# Mutations in a minibinder against a bacterial cytoplasmic protein

The starting design is a 94-residue minibinder whose second strand is modelled alongside a strand of the target, a bacterial cytoplasmic protein or one domain of it. All structures and outcomes here are computed, with no assay behind them.

Target sequence: MVIGACKIVLRIPDSQSLKSKRYIVRKIKDRVRHRFNVSISEVDDQDLWQVTSIGFATVSNDRKIVQSTLDQVVNMVEDMGVGELLDYTIEIL

Starting design: GPPKFYRRIEISDLSGIEDGVERQRGRVFRIPADSPEEFLEELREQIREWLETIEDLELAAENYSVKEVGDEVDEELLEKVREIFLEVAEELLR

A model of the two together, with the target as the first chain:
């Protein structure tokens, strides 16, 4: 059993309120969950208007599948263009 | 005005394996600049700040990747970025 987790930090320069940031975060979560079998949530920076930390995790029997899923989610979030990826951290157990 | 030289560089520390847990950590450097020289000078300082946060810099200097984000890839630029990364890592390890 292989478990992978990823945290990304995004800057959302056009967000002018917590409401607008939370809306963008919801869009990200909905888009990712629609395409990938991952658990996903905002895991830090909930009180910041223009920064969000989003965590997601997946499980498989194959490390390459776990790595690929995490990479594809990061790529999808970047391709959405709603924020600027600042940092990421991946852990594979 | 808009920057004359804008590139997006991702640098990843791939060195983290501890008790069967593999850890990867990356940062995307987005630097508006007016020339390649200005871009690389600013990049060097931002790499230094990031590497100061790395737990095991010796392992990171042996297990890292550099890539360009986006559609355009300039391999000569990436080679210069790799050089800067290793130079800064060496300076911090002294």
């Amino acid at each position: 059993m292989v478990i992978g987790a990823c945290k990304i930090v995004l800057r959302i320069p056009d967000s002018q309120s917590l409401k607008s940031k939370r809306y963008i975060v919801r869009k990200i979560k909905d888009r990712v969950r629609h395409r990938f079998n991952v658990s996903i949530s905002e895991v830090d920076d909930q009180d910041l208007w223009q920064v969000t930390s989003i965590g997601f995790a997946t499980v498989s029997n194959d490390r390459k599948i776990v790595q690929s899923t995490l990479d594809q989610v990061v790529n999808m979030v970047e391709d959405m263009g709603v924020g600027e990826l600042l940092d990421y951290t991946i852990e594979i157990l | 005005g808009p920057p004359k030289f804008y590139r997006r560089i991702e640098i990843s520390d791939l060195s983290g394996i501890e008790d069967g847990v593999e850890r990867q950590r990356g940062r995307v450097f987005r630097i508006p600049a007016d020339s390649p020289e200005e871009f690389l000078e600013e990049l060097r300082e931002q790499i230094r700040e990031w590497l100061e946060t790395i737990e095991d810099l010796e392992l990171a200097a042996e297990n890292y990747s550099v890539k360009e984000v986006g559609d355009e890839v300039d391999e000569e630029l990436l080679e210069k970025v790799r050089e800067i990364f290793l130079e800064v890592a060496e300076e911090l390890l002294r």

The backbones of binder E22, Q24, G26 and V28 hydrogen-bond to those of target I92, I90, Y88 and L86, respectively. Binder side chains add salt bridges and packing along this seam, while E10 and S12 reach target Y88 from the first strand.

Each mutant is made from, and compared with, the baseline, meaning the best design so far. Residues belong to the binder unless marked as the target's.

## R23N

R23 forms a salt bridge with target E91. Replacing it with asparagine is predicted to be harmful, and the mutant has no reliable placement on the target. A short, neutral side chain probably cannot stand in for the long, positive one.

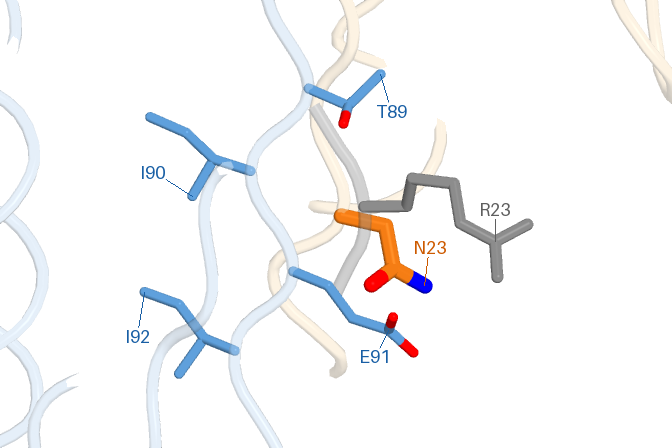
R23N near target T89, I90, E91 and I92, with the old side chain in gray, the new one in orange and target residues in blue. Only one of the repeated predictions is pictured each time, with dashes for its possible hydrogen bonds; the text goes by what most predictions agree on, which may be fewer bonds.

## R23E + R25Q + V28P + R30A

R23 pairs with target E91, R25 grazes target Y88 and T89, and V28 and R30 both contact target L85. The predicted loss is large, and the pose becomes uncertain. Plausibly, glutamate repels target E91 and proline lacks the backbone NH used in strand pairing, but neither effect is isolated.

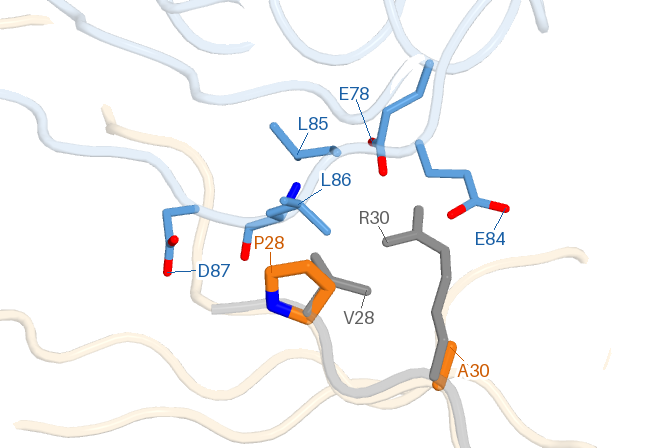
V28P and R30A, laid onto the baseline pose, near target E78 and E84 to D87.

## Q24A

Besides its backbone pairing, Q24 hydrogen-bonds to target Q67 and packs against target I90. The calculation disfavors alanine and settles on no clear pose. A methyl group is presumably too small to make either side-chain contact.

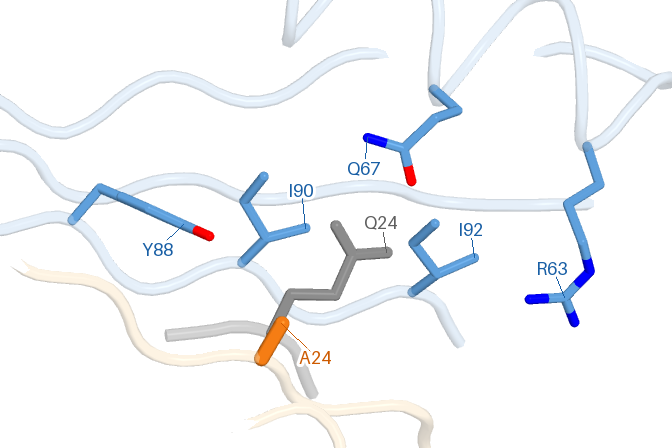
Q24A near target Q67, I90 and I92.

## Q24S + V28A + R30N

Q24 contacts target Q67 and I90, V28 rests on target L85, and R30 touches target E84 and the L85 backbone. Predicted binding is essentially unchanged, so the baseline stays. S24 and A28 keep only their backbone bonds, and N30 brushes target E84. New hydrogen bonds from R8 to the target L85 backbone and from the D13 backbone to target Y88 may compensate.

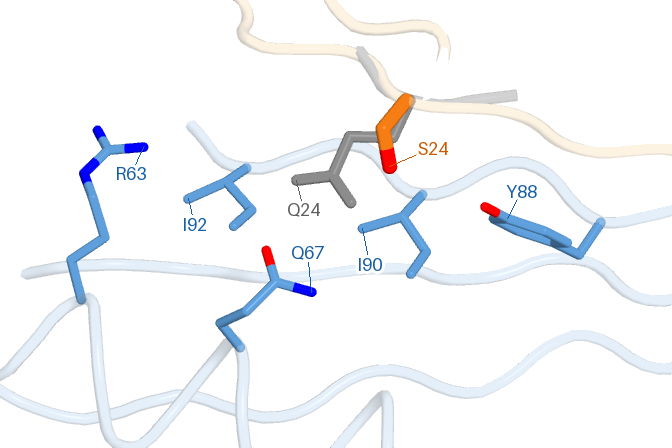
Q24S near target Q67, I90 and I92.

## Q24E + S35D + V66I

Q24 bonds to target Q67, whereas S35 and V66 have no lasting target contact. Predicted binding is sharply reduced, with no dependable pose. Glutamate lacks the amide's hydrogen-bond donor and puts a charge beside target I90, though the other mutations could also contribute.

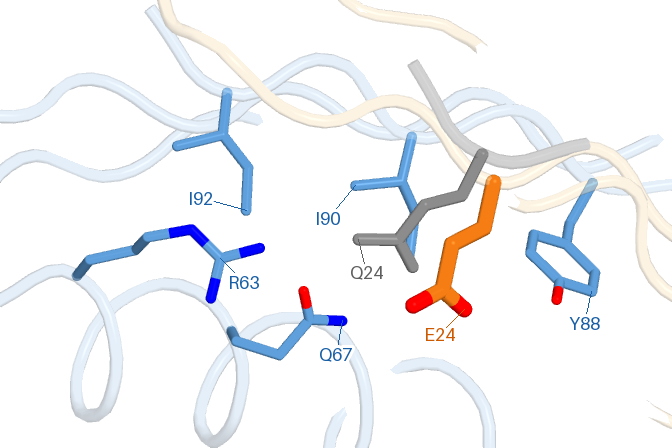
Q24E, laid onto the baseline pose, near target R63, Q67 and I90.

## R23K

The salt bridge to target E91 depends on R23. Lysine is predicted to be harmless, but is not carried forward. It packs against target E91 without a salt bridge, while E22 and R25 gain packing on target I92 and T89. Taken with R23N, this suggests that length, positive charge or both matter more than the exact bond.

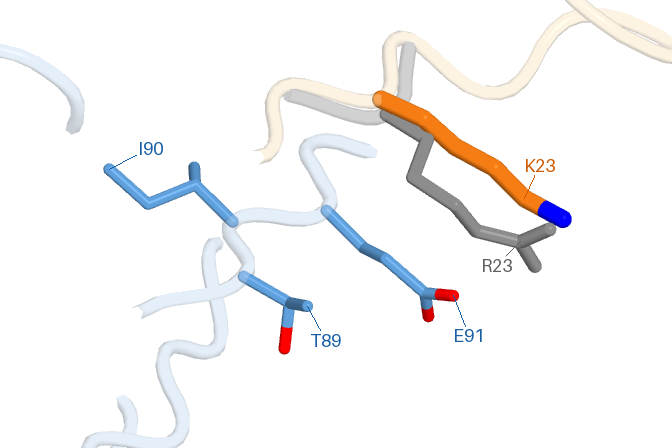
R23K near target T89, I90 and E91.

## V21M + Q24F + G26F + R27F

V21 packs on target L93, Q24 bonds to target Q67, G26 pairs with target Y88, and R27 forms a salt bridge with target D87. The combination is strongly disfavored by the calculation and cannot be placed with confidence. The bulky rings may crowd the paired strands, besides removing polar contacts.

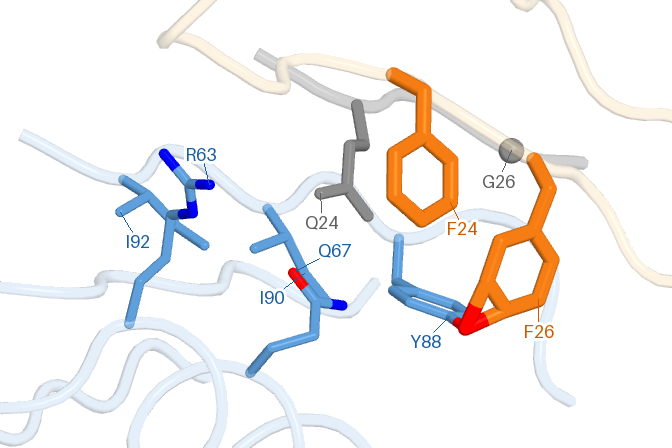
Q24F and G26F near target Q67, Y88 and I90.

## P3S + V21I + E22L

P3 makes no stable contact, V21 lies against target L93, and E22 forms a salt bridge with target R63. There is no clear predicted gain or loss, and the baseline stands. I21 also reaches target E91, and L22 keeps its backbone bond to target I92. The salt bridge appears dispensable in this combination.

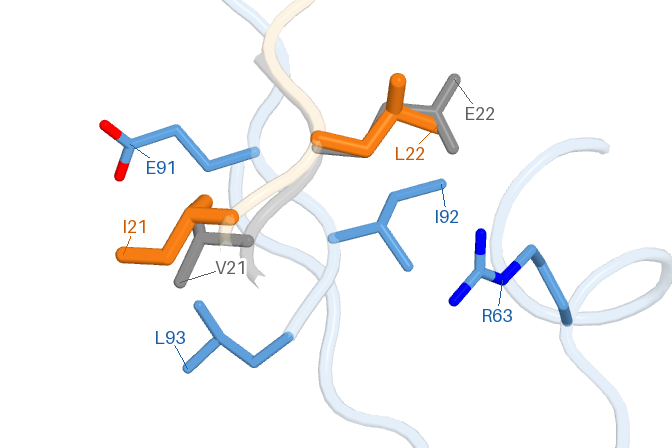
E22L and V21I near target R63, E91, I92 and L93.

## D13M + Q24S + R30H

D13 has no steady contact, Q24 touches target Q67 and I90, and R30 touches target E84 and L85. The predicted gain is large, and this mutant becomes the baseline. H30 retains the hydrogen bond to the target L85 backbone, S24 keeps only strand pairing, and M13 remains unengaged. E10 replaces S12 as a hydrogen-bond partner of target Y88. These contacts do not explain so large a gain.

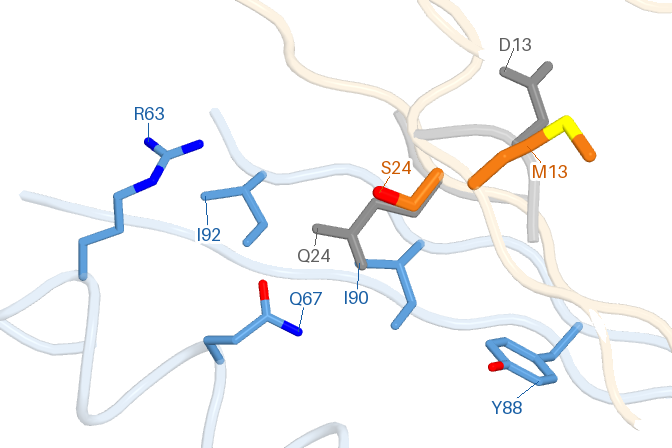
Q24S and D13M, with target Q67, Y88 and I90.

## E10I

E10 packs against and hydrogen-bonds to target Y88, but sits near the like charge of target E78. With isoleucine, predicted binding is reduced. I10 only skims target Y88, so the lost contact seems to outweigh any relief from repulsion.

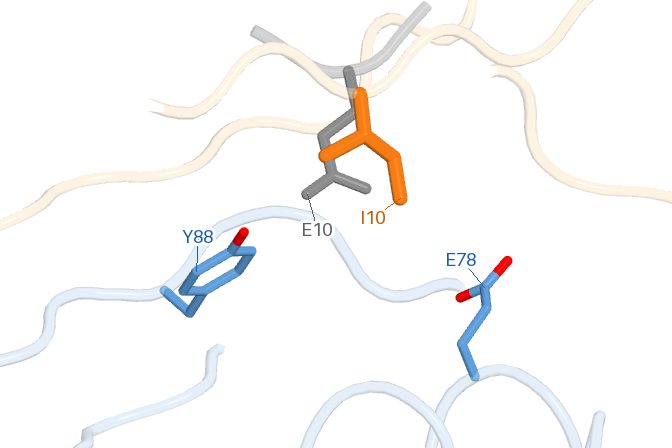
E10I near target E78 and Y88.

## E10D + R23W + R25Y

E10 bonds to target Y88, R23 pairs with target E91, and R25 packs on target T89. This mutant is predicted to be very harmful. D10 preserves the tyrosine contacts, and both aromatics pack on their predecessors' partners, but the salt bridge disappears. Removing positive charge from beside an acidic strand is a possible cause.

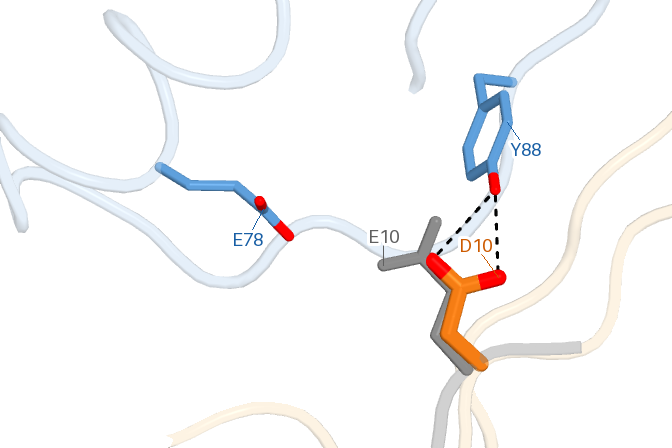
E10D near target E78 and Y88.

## G20I

G20, in the loop before the second strand, lightly touches target I92 and L93. Isoleucine brings a large predicted loss. Its own contacts are equally faint, and R25 even gains a hydrogen bond to target T89. The loop may need a backbone shape that glycine adopts more easily.

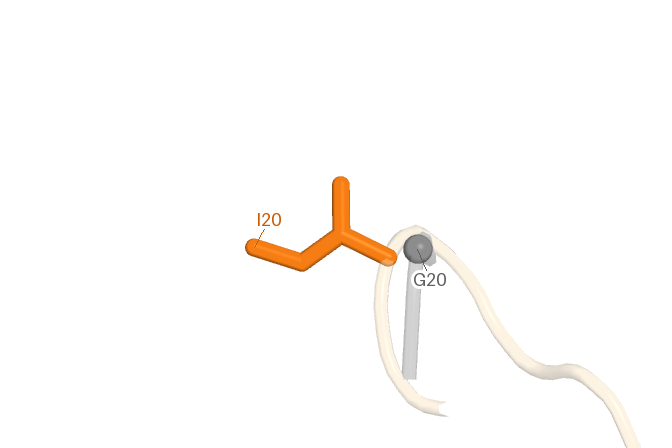
G20I, with no target residue close enough to be drawn.

## S24Q

S24 contributes only backbone pairing with target I90. Restoring glutamine is predicted to be helpful, and the mutation is carried forward. Q24 recovers its hydrogen bond to target Q67 and its packing on target I90, probably because it offers both reach and a polar tip. The earlier large gain therefore likely came from D13M, R30H or both.

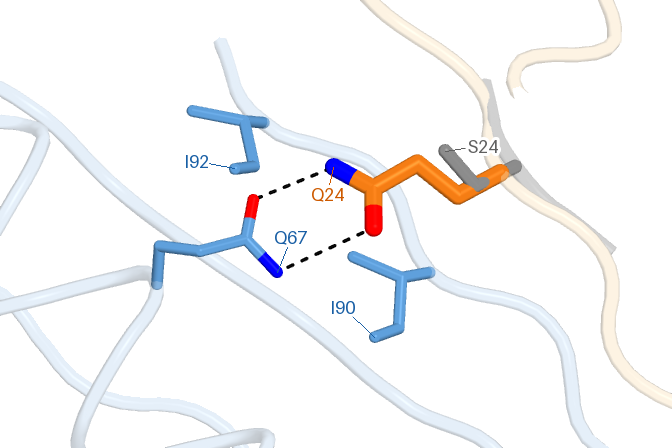
S24Q near target Q67, I90 and I92.

## E10Q + M13S + V28W + W50F

E10 bonds to target Y88 near target E78, and V28 packs on target L85, while M13 and W50 have no steady contact. Predicted binding is improved, giving a new baseline. W28 spreads over target V74 and L85 to Y88 and hydrogen-bonds to target E78, which V69 now touches too. Q10 loses the tyrosine bond but also the like charge. The broad indole contact is an attractive explanation, although it is not isolated.

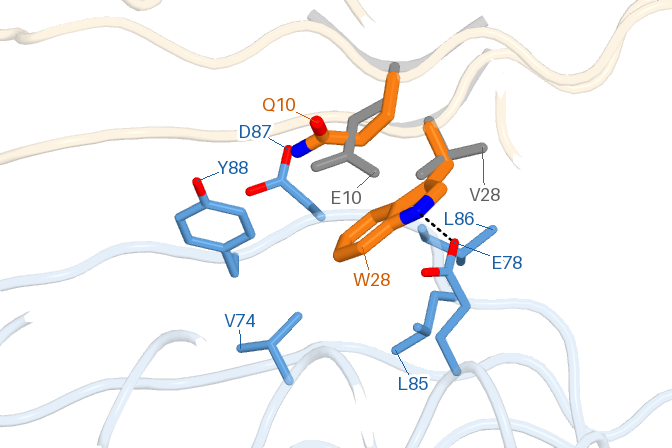
V28W and E10Q near target V74, E78, L85 and Y88.

## E22L + Q24I + W28V + V69L

E22 pairs with target R63, Q24 bonds to target Q67, and W28 and V69 both meet target E78. The calculation strongly disfavors this set. Backbone pairing survives and L69 still touches target E78, but the side-chain polar bonds at 22, 24 and 28 vanish, and V28 packs only on target L85. A new salt bridge from R8 to target E78 apparently cannot compensate.

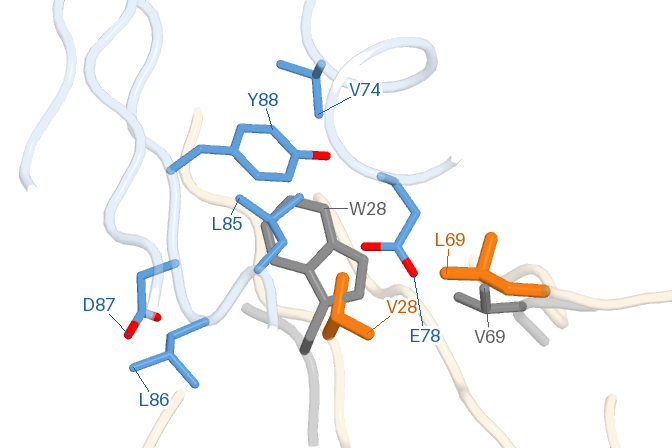
W28V and V69L near target V74, E78, L85 and Y88.

## Q24F

Q24 links target Q67 and I90. Phenylalanine gives a predicted loss. The ring packs on target I90 and I92 but cannot hydrogen-bond to target Q67, suggesting that the polar bond is worth more than extra hydrophobic contact.

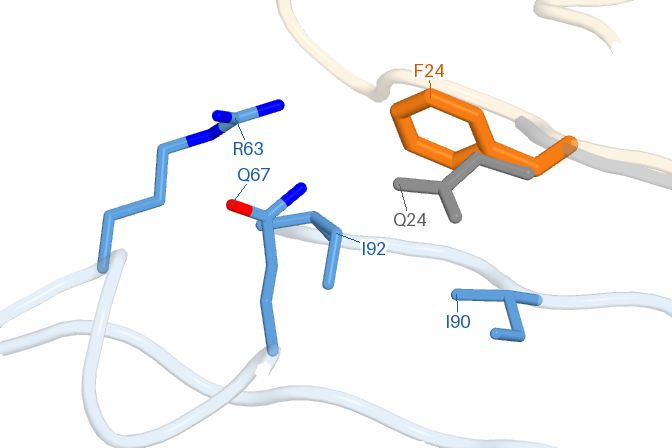
Q24F near target Q67, I90 and I92.

## E22L + W28V + H30R

E22 pairs with target R63, W28 covers the patch around target V74 and L85, and H30 bonds to the target L85 backbone. Together the mutations are predicted to be harmful. L22 and V28 keep only backbone bonds, although R30 and R8 gain salt bridges with target E78. Since E22L was tolerated in an earlier combination, suspicion falls on the changes at 28 and 30.

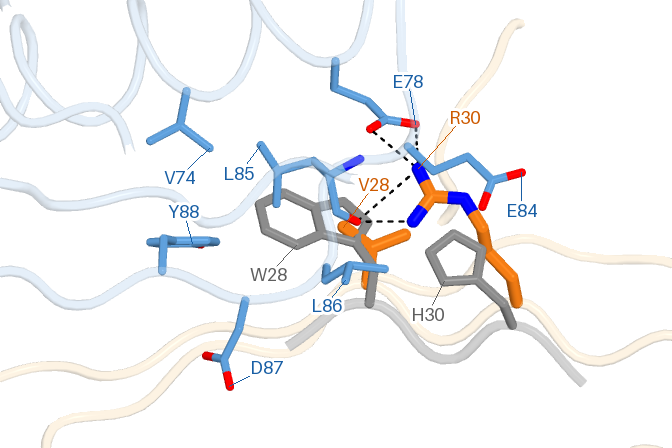
W28V and H30R near target V74, E78, E84 and L85.

## S12N + R23Q + R25Y

S12 grazes target Y88, R23 packs on target E91, and R25 rests on target T89 while forming a salt bridge with target D87. Predicted binding is reduced. N12 and Q23 make only glancing contacts, and Y25 packs on target D87 and T89. Target D87 loses its salt bridges to both 25 and R27, which may account for the decline.

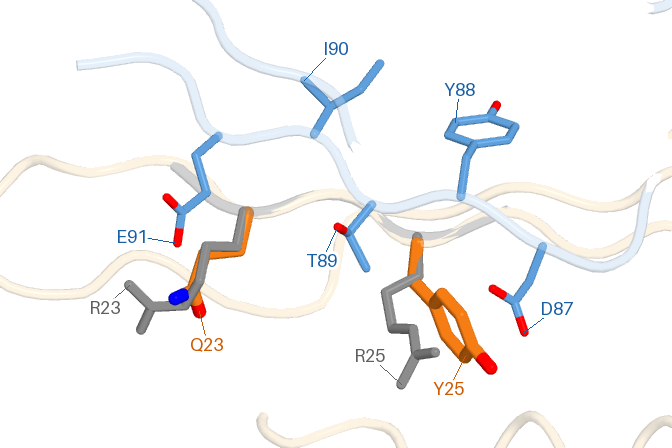
R25Y and R23Q near target D87, T89 and E91.

## S12N + G20N + R25E + H30R

S12 and G20 touch the target only lightly, R25 pairs with target D87, and H30 bonds to the target L85 backbone. The result is a large predicted loss. The asparagines add no contact, R30 adds packing on target E84, and neither E25 nor R27 bridges to target D87. Charge repulsion and the missing loop glycine are both plausible causes.

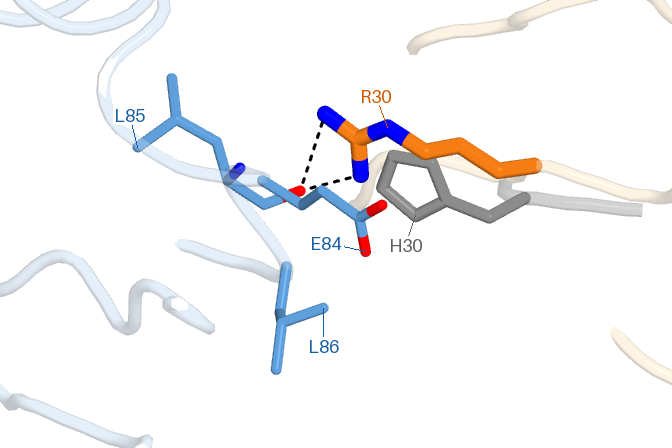
H30R near target E84, L85 and L86.

## What the predictions favor against this target

The best design carries E10Q + D13S + V28W + R30H + W50F relative to the start. Its predicted binding is much improved, and its interface is modelled with confidence.

Final design: GPPKFYRRIQISSLSGIEDGVERQRGRWFHIPADSPEEFLEELREQIREFLETIEDLELAAENYSVKEVGDEVDEELLEKVREIFLEVAEELLR

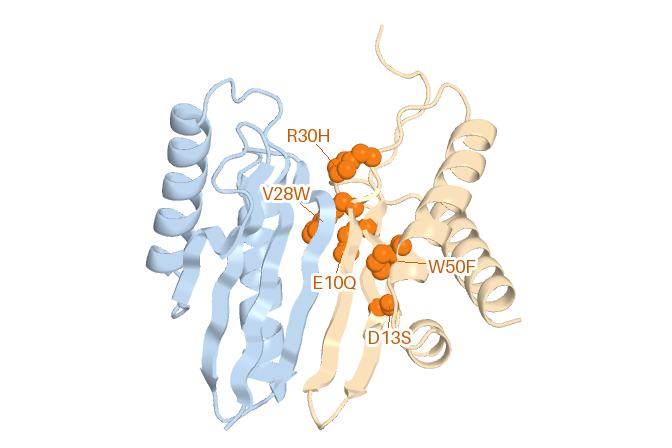
The final complex, with the target in pale blue, the binder in pale orange and side chains that differ from the start as orange spheres.

The predictions favor a binder strand that pairs through positions 22, 24, 26 and 28 with the target backbone from I92 to L86. Positions 23, 25 and 27 face target E91, T89 and D87 and appear to suit long, positive side chains. Single mutations support arginine or lysine at 23, glutamine at 24 to reach target Q67 and I90, and glycine at 20.

Tryptophan at 28, covering the patch around target V74, L85 and Y88 and bonding to target E78, is supported only by combined mutations, as is histidine at 30. In the final model, V21 packs on target L93, E22 pairs with target R63, and K67 and V69 engage target E78.

The calculation discourages isoleucine at 10 or 20, asparagine at 23, and alanine or phenylalanine at 24. Less directly, it argues against acidic or aromatic replacements for the strand's arginines, proline within the paired strand, and bulk at 26.